Scientist: The target is an EF-hand superfamily calcium-binding protein from Nonomuraea: MLTALQERKLDRAFGHMDVDRSGDLELDDLIALGVRVLAAFGVSPDSDLGHRLFGTYTDFWEVLLAKIDLDGDRKISREEYRLGMNTAFIEDPDGYERALRPAIQATLDVTDVNGNRMLDLEEFQRFQSAFGTSPEDAELAFRKIDTDGSGALSIEELVEAGRQFYLSEDPDLTGNWLFGPV

The starting design is a 93-residue minibinder: SGKVYILSRLLPGGEKNEEAAYRRVARRFIFMLEGEPILEELAEDFKRLRAEARERLGDPEDAPEALLTEAFYRFLDFLFRLAQHRAAVEAAQ

Predicted complex (target, then binder):
Amino acid sequence: MLTALQERKLDRAFGHMDVDRSGDLELDDLIALGVRVLAAFGVSPDSDLGHRLFGTYTDFWEVLLAKIDLDGDRKISREEYRLGMNTAFIEDPDGYERALRPAIQATLDVTDVNGNRMLDLEEFQRFQSAFGTSPEDAELAFRKIDTDGSGALSIEELVEAGRQFYLSEDPDLTGNWLFGPV
Amino acid sequence: SGKVYILSRLLPGGEKNEEAAYRRVARRFIFMLEGEPILEELAEDFKRLRAEARERLGDPEDAPEALLTEAFYRFLDFLFRLAQHRAAVEAAQ
């Protein structure tokens, strides 16, 4: 049973993908998100990183569909998305490790154009723009996650923040702020 | 193989009308573009890319999935470049 916090976070995540506001998700929406991430960082879609990104997005999508697409039309409503994310990942750690975490990792690996495995605020705001997060909300998120005030977030810290955002019911985790206030 | 996998999940149809499938894929990713002339221009570019890939790969019936995969990634590269170009123009204004 999802908490109110988890439902709000999943609704936010649905909105990251449903940019045309059709009310349904298709794999096309995830591929388009991937293109936006790659473009934000100047990484070719036909690169090793691009192949991995689209592959992990497709794997994530297929796992999600397998839990909820009973009529076989390969479209997911907001309500079906909540159910599928809960069943496939929140309640199933193996599902998370197999299909969601690799997608999070692949996304964040795209952002490391300098090879230093760290994002400063500007790089973080650029990453967030691919998801439709305002620069102001991105800065708030950055400050919440950067608890030691170093001015930089590691890829590993951001993967963990992603895990907290998509899975956790705990309102005290800094990852709840990953895409701004929920 | 990963490229073929992605395309097969975007176009869960048979092998009939492969050229029409190419156009459907293009339309799925034209969410930032306007007007039918852009879509037709993209479709002609994809036909050209398929013809070039056929010359490099030989008999198209031997590698139809490879042709579709190459055209698909050329389309993604086009969208990628368009997104970067728009961002650069907006920053200059």
């Amino acid at each position: 049973m999802l908490t109110a916090l988890q439902e709000r976070k999943l609704d936010r995540a649905f909105g990251h993908m449903d940019v045309d506001r059709s009310g349904d998700l298709e794999l096309d929406d995830l591929i388009a998100l991937g293109v936006r991430v790659l473009a934000a960082f100047g990484v070719s879609p036909d690169s090793d990183l691009g192949h991995r990104l689209f592959g992990t997005y497709t794997d994530f999508w297929e796992v999600l569909l397998a839990k909820i697409d009973l009529d076989g039309d390969r479209k997911i409503s907001r309500e079906e998305y909540r159910l599928g994310m809960n069943t496939a990942f929140i309640e199933d750690p193996d599902g998370y490790e197999r299909a969601l975490r690799p997608a999070i990792q692949a996304t964040l690996d795209v952002t490391d154009v300098n090879g230093n495995r760290m994002l400063d605020l500007e790089e973080f705001q650029r990453f967030q723009s691919a998801f439709g997060t305002s620069p102001e909300d991105a800065e708030l998120a950055f400050r919440k996650i950067d608890t030691d005030g170093s001015g930089a977030l590691s890829i590993e810290e951001l993967v963990e923040a992603g895990r907290q955002f998509y899975l956790s019911e705990d309102p005290d985790l800094t990852g709840n702020w990953l895409f701004g206030p929920v | 193989s990963g490229k073929v996998y992605i395309l097969s999940r975007l176009l869960p149809g048979g092998e009939k009308n492969e050229e029409a499938a190419y156009r459907r894929v293009a339309r799925r990713f034209i969410f930032m573009l306007e007007g039918e002339p852009i879509l037709e221009e993209l479709a002609e570019d994809f036909k050209r890319l398929r013809a070039e890939a056929r010359e490099r790969l030989g008999d198209p019936e031997d590698a139809p999935e490879a042709l579709l995969t190459e055209a698909f990634y050329r389309f993604l590269d086009f969208l990628f470049r368009l997104a970067q170009h728009r961002a650069a123009v907006e920053a200059a204004q």

How does it sit?

Colleague: Every structure and binding effect here is computed, not measured. In the binder's first helix, K3 pairs with target D46, Y5 hydrogen-bonds to target D59, and I6, R9 and L10 add packing. R28 reaches target E26 from the second helix. In the fourth, Y73, L76 and F80 surround target P45. Each mutant is compared with the reference, the best design so far.

Scientist: Binder R28 salt-bridges target E26 and lies against D28; binder A87 has no steady contact. How would R to Q at position 28 with A to M at position 87 change the interaction?

Colleague: It is predicted to weaken. No reliable pose emerges, so neither mutation can be singled out.

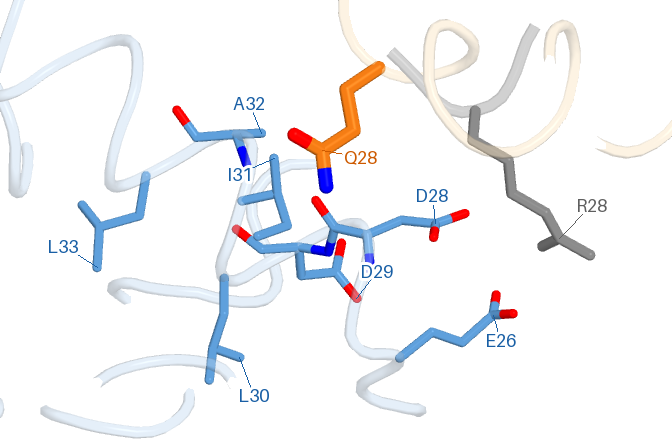
R to Q at position 28 near target E26 and D28, with the old side chain gray, the new one orange and target residues blue. Each close-up shows one of several predicted models, with close polar atoms joined by dashes; only those that persist from model to model count as bonds in the text.

Scientist: Binder F29 grazes target A32, and binder L76 rests on target P45 and F54. Is weaker binding predicted for F to H at position 29 with L to I at position 76?

Colleague: Yes, weaker binding is predicted, and the placement is uncertain. Added polarity at 29 or altered branching at 76 might spoil the fit.

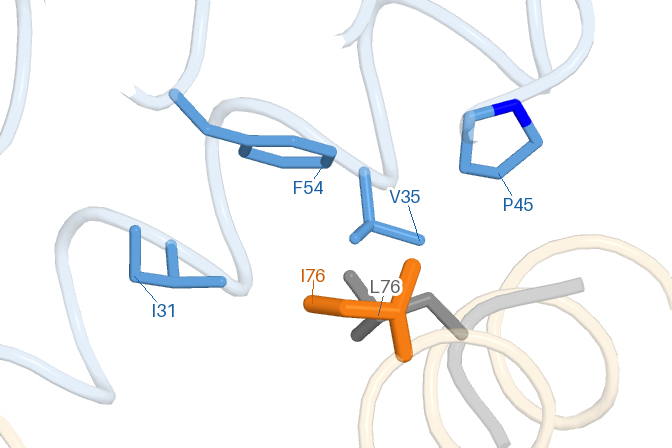
L to I at position 76 beside target P45 and F54.

Scientist: Is R to Q at position 28, the partner of target E26, an improvement alongside K to R at position 47, which has no lasting contact?

Colleague: Yes, a large predicted improvement, and this becomes the reference. The binder shifts: Q28 hydrogen-bonds to target D28, and Y5 leaves target T58 for E26, L27 and R74, while K3 loses target D46 and H51. R47 makes no steady contact. A neutral amide may suit the new seating, but Q28 was also in the first mutant, so it cannot take sole credit.

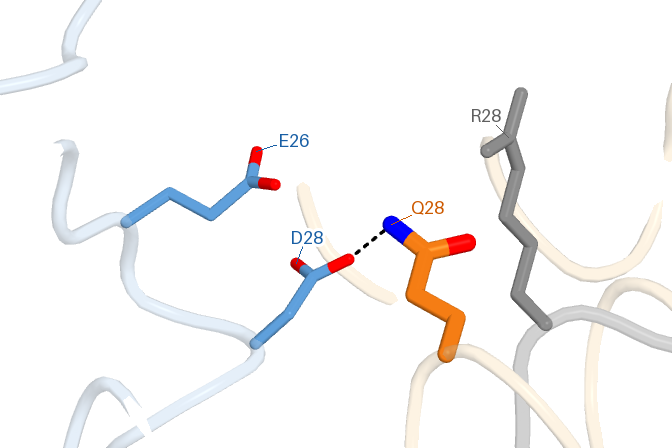
R to Q at position 28 with target E26 and D28.

Scientist: Binder S8 and A88 have no stable contacts. Is S to E at position 8 with A to E at position 88 favorable?

Colleague: No, it is predicted to be very unfavorable, with no dependable pose. Extra negative charge may suit this acidic target poorly.

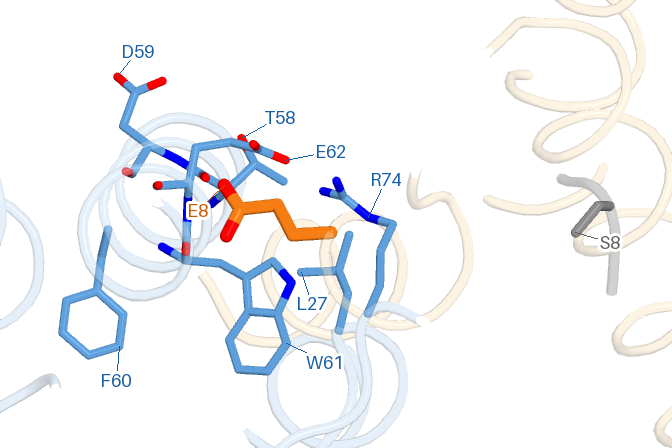
S to E at position 8 near target D59 and E62.

Scientist: Binder R9 now salt-bridges target E26 and D28, and binder L79 leans on target V35. Characterize R to N at position 9 with L to A at position 79.

Colleague: Predicted binding suffers badly. The binder moves, N9 only brushes target D28, and F29 loses that residue. A79 still meets target V35, but probably covers it less well. Either mutation could be responsible.

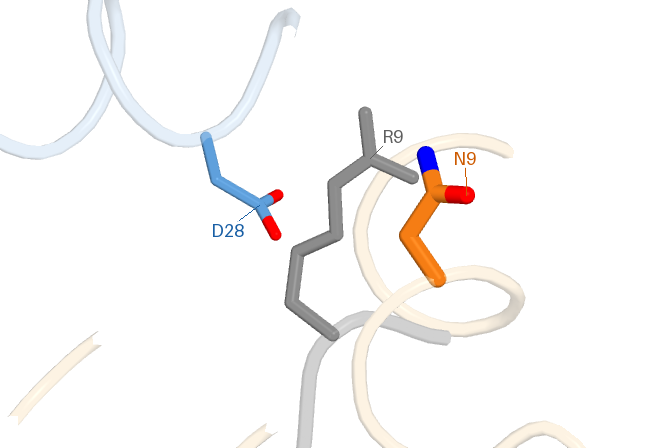
R to N at position 9 beside target D28.

Scientist: Binder F29 lies against target D28 and I31, and binder Y73 against target P45, H51 and F54. Could F to Y at position 29 with Y to I at position 73 boost predicted binding?

Colleague: No, it likely reduces predicted binding sharply. The pose is unresolved, though isoleucine may be a poor substitute for a broad ring at 73.

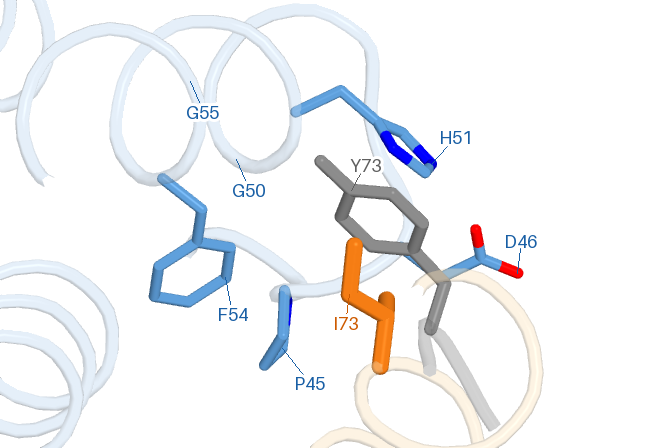
Y to I at position 73 near target P45, H51 and F54.

Scientist: Binder F31, in a loop, touches target V19, D20 and A32; binder L76 touches target P45 and F54. What would F to L at position 31 with L to Y at position 76 do?

Colleague: It would greatly weaken the modelled interaction, leaving no trustworthy pose. Leucine may cover too little at 31, or tyrosine may crowd 76.

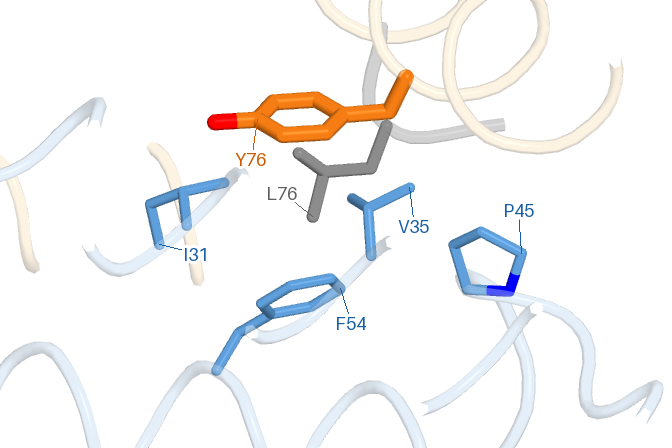
L to Y at position 76 among target I31, V35, P45 and F54.

Scientist: Binder P12 sits in a loop without steady target contact. Is P to G at position 12 predicted to give weaker binding?

Colleague: Yes, much weaker binding is predicted. G12 makes no contact either, but Y5 loses its hydrogen bond to target E26, Q28 trades target D28 for D29, and F29 gains target A32. Proline restricts the backbone, so it may hold neighboring contacts in register.

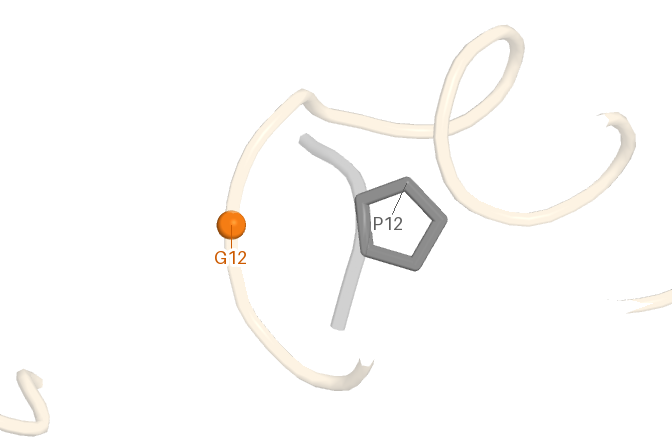
P to G at position 12, with no target residue close enough to draw.

Scientist: Back to binder F31, by target A32, and L76, on target P45 and F54. Does F to P at position 31 with L to F at position 76 improve things?

Colleague: No, it is a large predicted regression without a credible pose. Both mutants at this pair remove the ring at 31 and add one at 76, so those effects remain entangled.

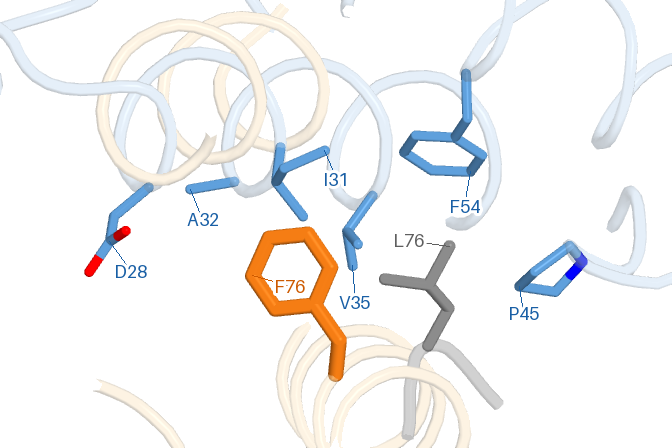
L to F at position 76 near target I31, P45 and F54.

Scientist: Binder D77 skims target P45, and binder L79 meets target V35. Is D to R at position 77 with L to M at position 79 a favorable change?

Colleague: No, it is computed to be strongly unfavorable. The binder has no clear placement, so contacts cannot explain why.

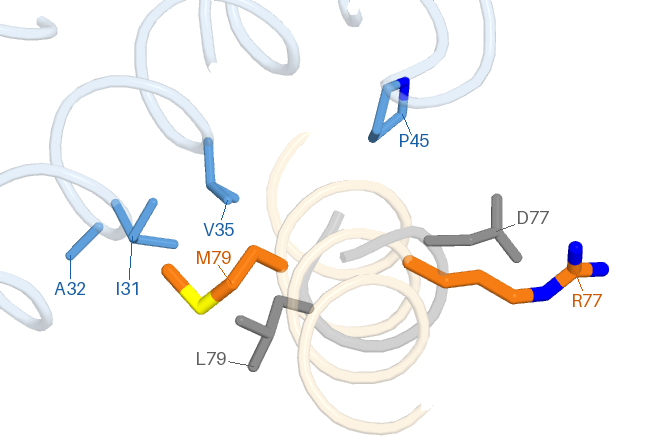
D to R at position 77 and L to M at position 79 near target V35 and P45.

Scientist: Binder I30, in a loop, only just reaches target V35. What is the effect of I to G at position 30?

Colleague: Predicted binding improves, making this the reference. G30 has no steady contact, but F29 gains target A32, and F31 leaves target V19 for V35 and R36. Glycine's flexibility probably lets the flanking rings settle against that target helix.

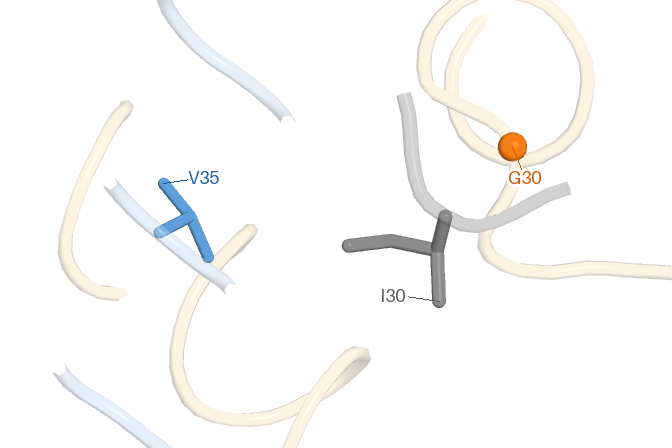
I to G at position 30 beside target V35.

Scientist: Binder I6 nestles against target L27, D28 and I31, and L79 against target V35. Could I to N at position 6 with L to V at position 79 strengthen predicted binding?

Colleague: No, predicted binding falls steeply and the pose becomes uncertain. A polar amide by a greasy patch, or shorter reach at 79, could account for it.

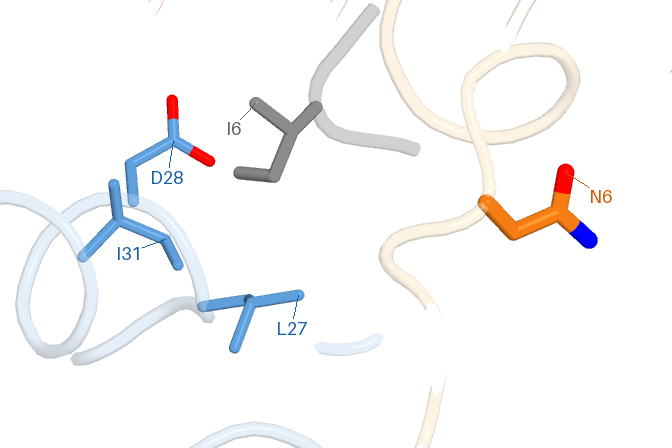
I to N at position 6 near target L27, D28 and I31.

Scientist: Binder R9 pairs with target E26 and D28. How would R to V at position 9 change the interaction?

Colleague: Predicted binding hardly changes. V9 has no steady contact, and Y5 loses target R74. The salt bridges seem dispensable, perhaps because water competes for those charges.

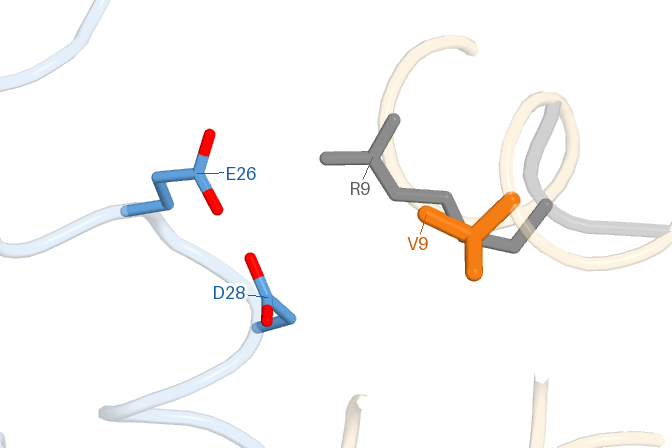
R to V at position 9 with target E26 and D28.

Scientist: Is R to I at position 9, replacing the same salt-bridging residue, expected to bind less well?

Colleague: No, comparable binding is expected. I9 rests on target D28, while Q28 loses the hydrogen bond it makes to target E26 in the reference. Again, positive charge looks optional here.

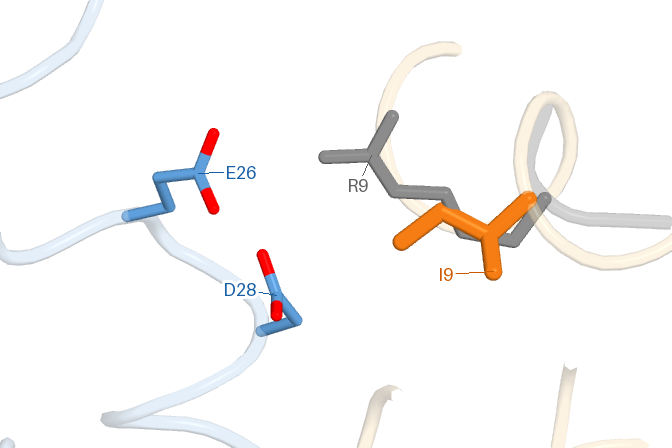
R to I at position 9 with target E26 and D28.

Scientist: Besides R9 with its salt bridges, take binder L76, now on target I31, P45 and F54. Is R to N at position 9 with L to S at position 76 an improvement?

Colleague: No, predicted binding is about level. N9 hydrogen-bonds to target D28, and S76 keeps only target F54. This casts suspicion on A79 in the earlier N9 mutant, although the reference differed then.

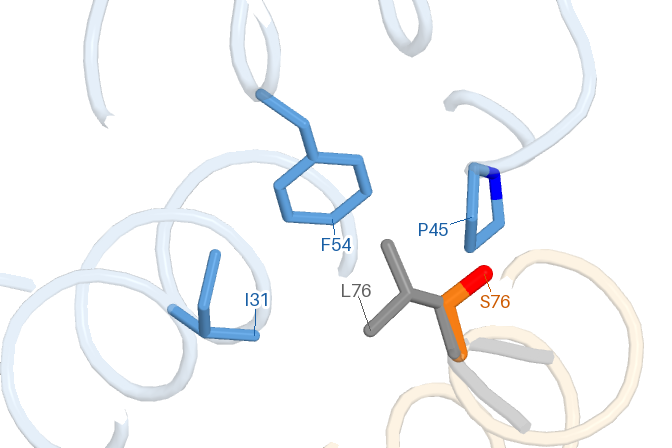
L to S at position 76 near target I31, P45 and F54.

Scientist: With binder L76 on that same patch and D77 grazing target P45, is L to Q at position 76 with D to L at position 77 favorable?

Colleague: No, it is predicted to be unfavorable. Q76 keeps target P45 and F54 but not I31, and L77 merely brushes target S44 and P45. Binder F72 gains target I31, while Y73 loses target P45 and D46. Since serine was tolerated at 76, displacing Y73 may matter more than polarity.

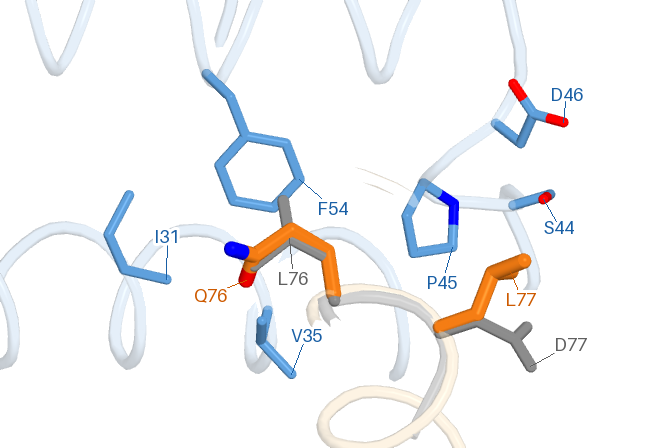
L to Q at position 76 and D to L at position 77 near target S44, P45 and F54.

Scientist: Binder Y5 hydrogen-bonds to target E26 and touches L27 and R74; binder R9 pairs with target E26 and D28. Characterize Y to W at position 5 with R to E at position 9.

Colleague: Predicted binding suffers. W5 retains only target R74, E9 faces the like charges of target E26 and D28, and Q28 loses target E26. Repulsion and the missing tyrosine hydroxyl may both contribute.

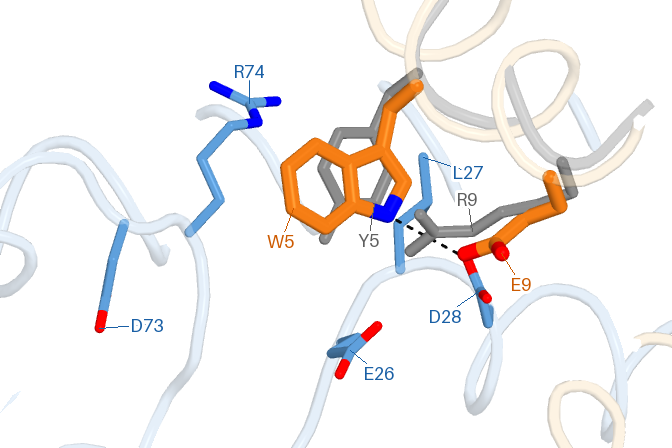
Y to W at position 5 and R to E at position 9 near target E26, D28 and R74.

Scientist: Which design comes out best?

Colleague: The one carrying R to Q at position 28, K to R at position 47 and I to G at position 30. Its modelled interface is confident, and it is predicted to bind far better than the start: SGKVYILSRLLPGGEKNEEAAYRRVARQFGFMLEGEPILEELAEDFRRLRAEARERLGDPEDAPEALLTEAFYRFLDFLFRLAQHRAAVEAAQ

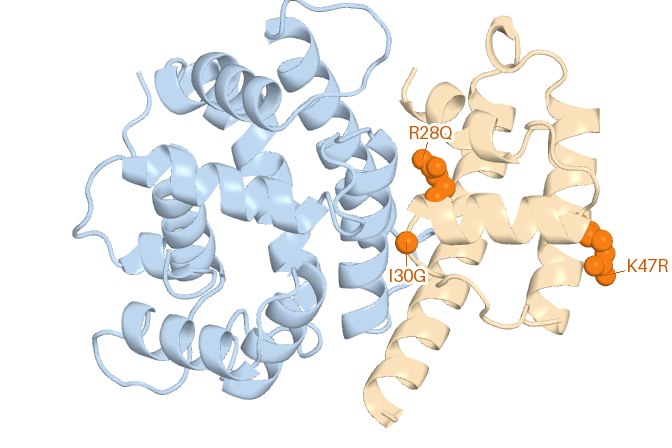
The final complex, with the target pale blue, the binder pale orange and side chains that differ from the start as orange spheres.

Scientist: What does this target want from a binder?

Colleague: The predictions favor hydrogen-bonding side chains, binder Y5 and Q28, at target E26 and D28, with hydrophobic packing beyond. Binder I6 covers target L27 and I31, while F29, F31 and L79 line the target helix from D28 to R36. Binder Y73, L76 and F80 gather around target P45, and Q84 meets target A39. Much of this rests on modelled contacts and paired mutations, whereas single mutations support proline at 12 and glycine at 30.

Position 9 accepts arginine or the neutral residues tried, and 76 can accept serine. The predictions discourage added acidic residues near the target's own and, more tentatively, rings at 76, shorter side chains at 79, polarity at 6, and removing the rings at 31 or 73.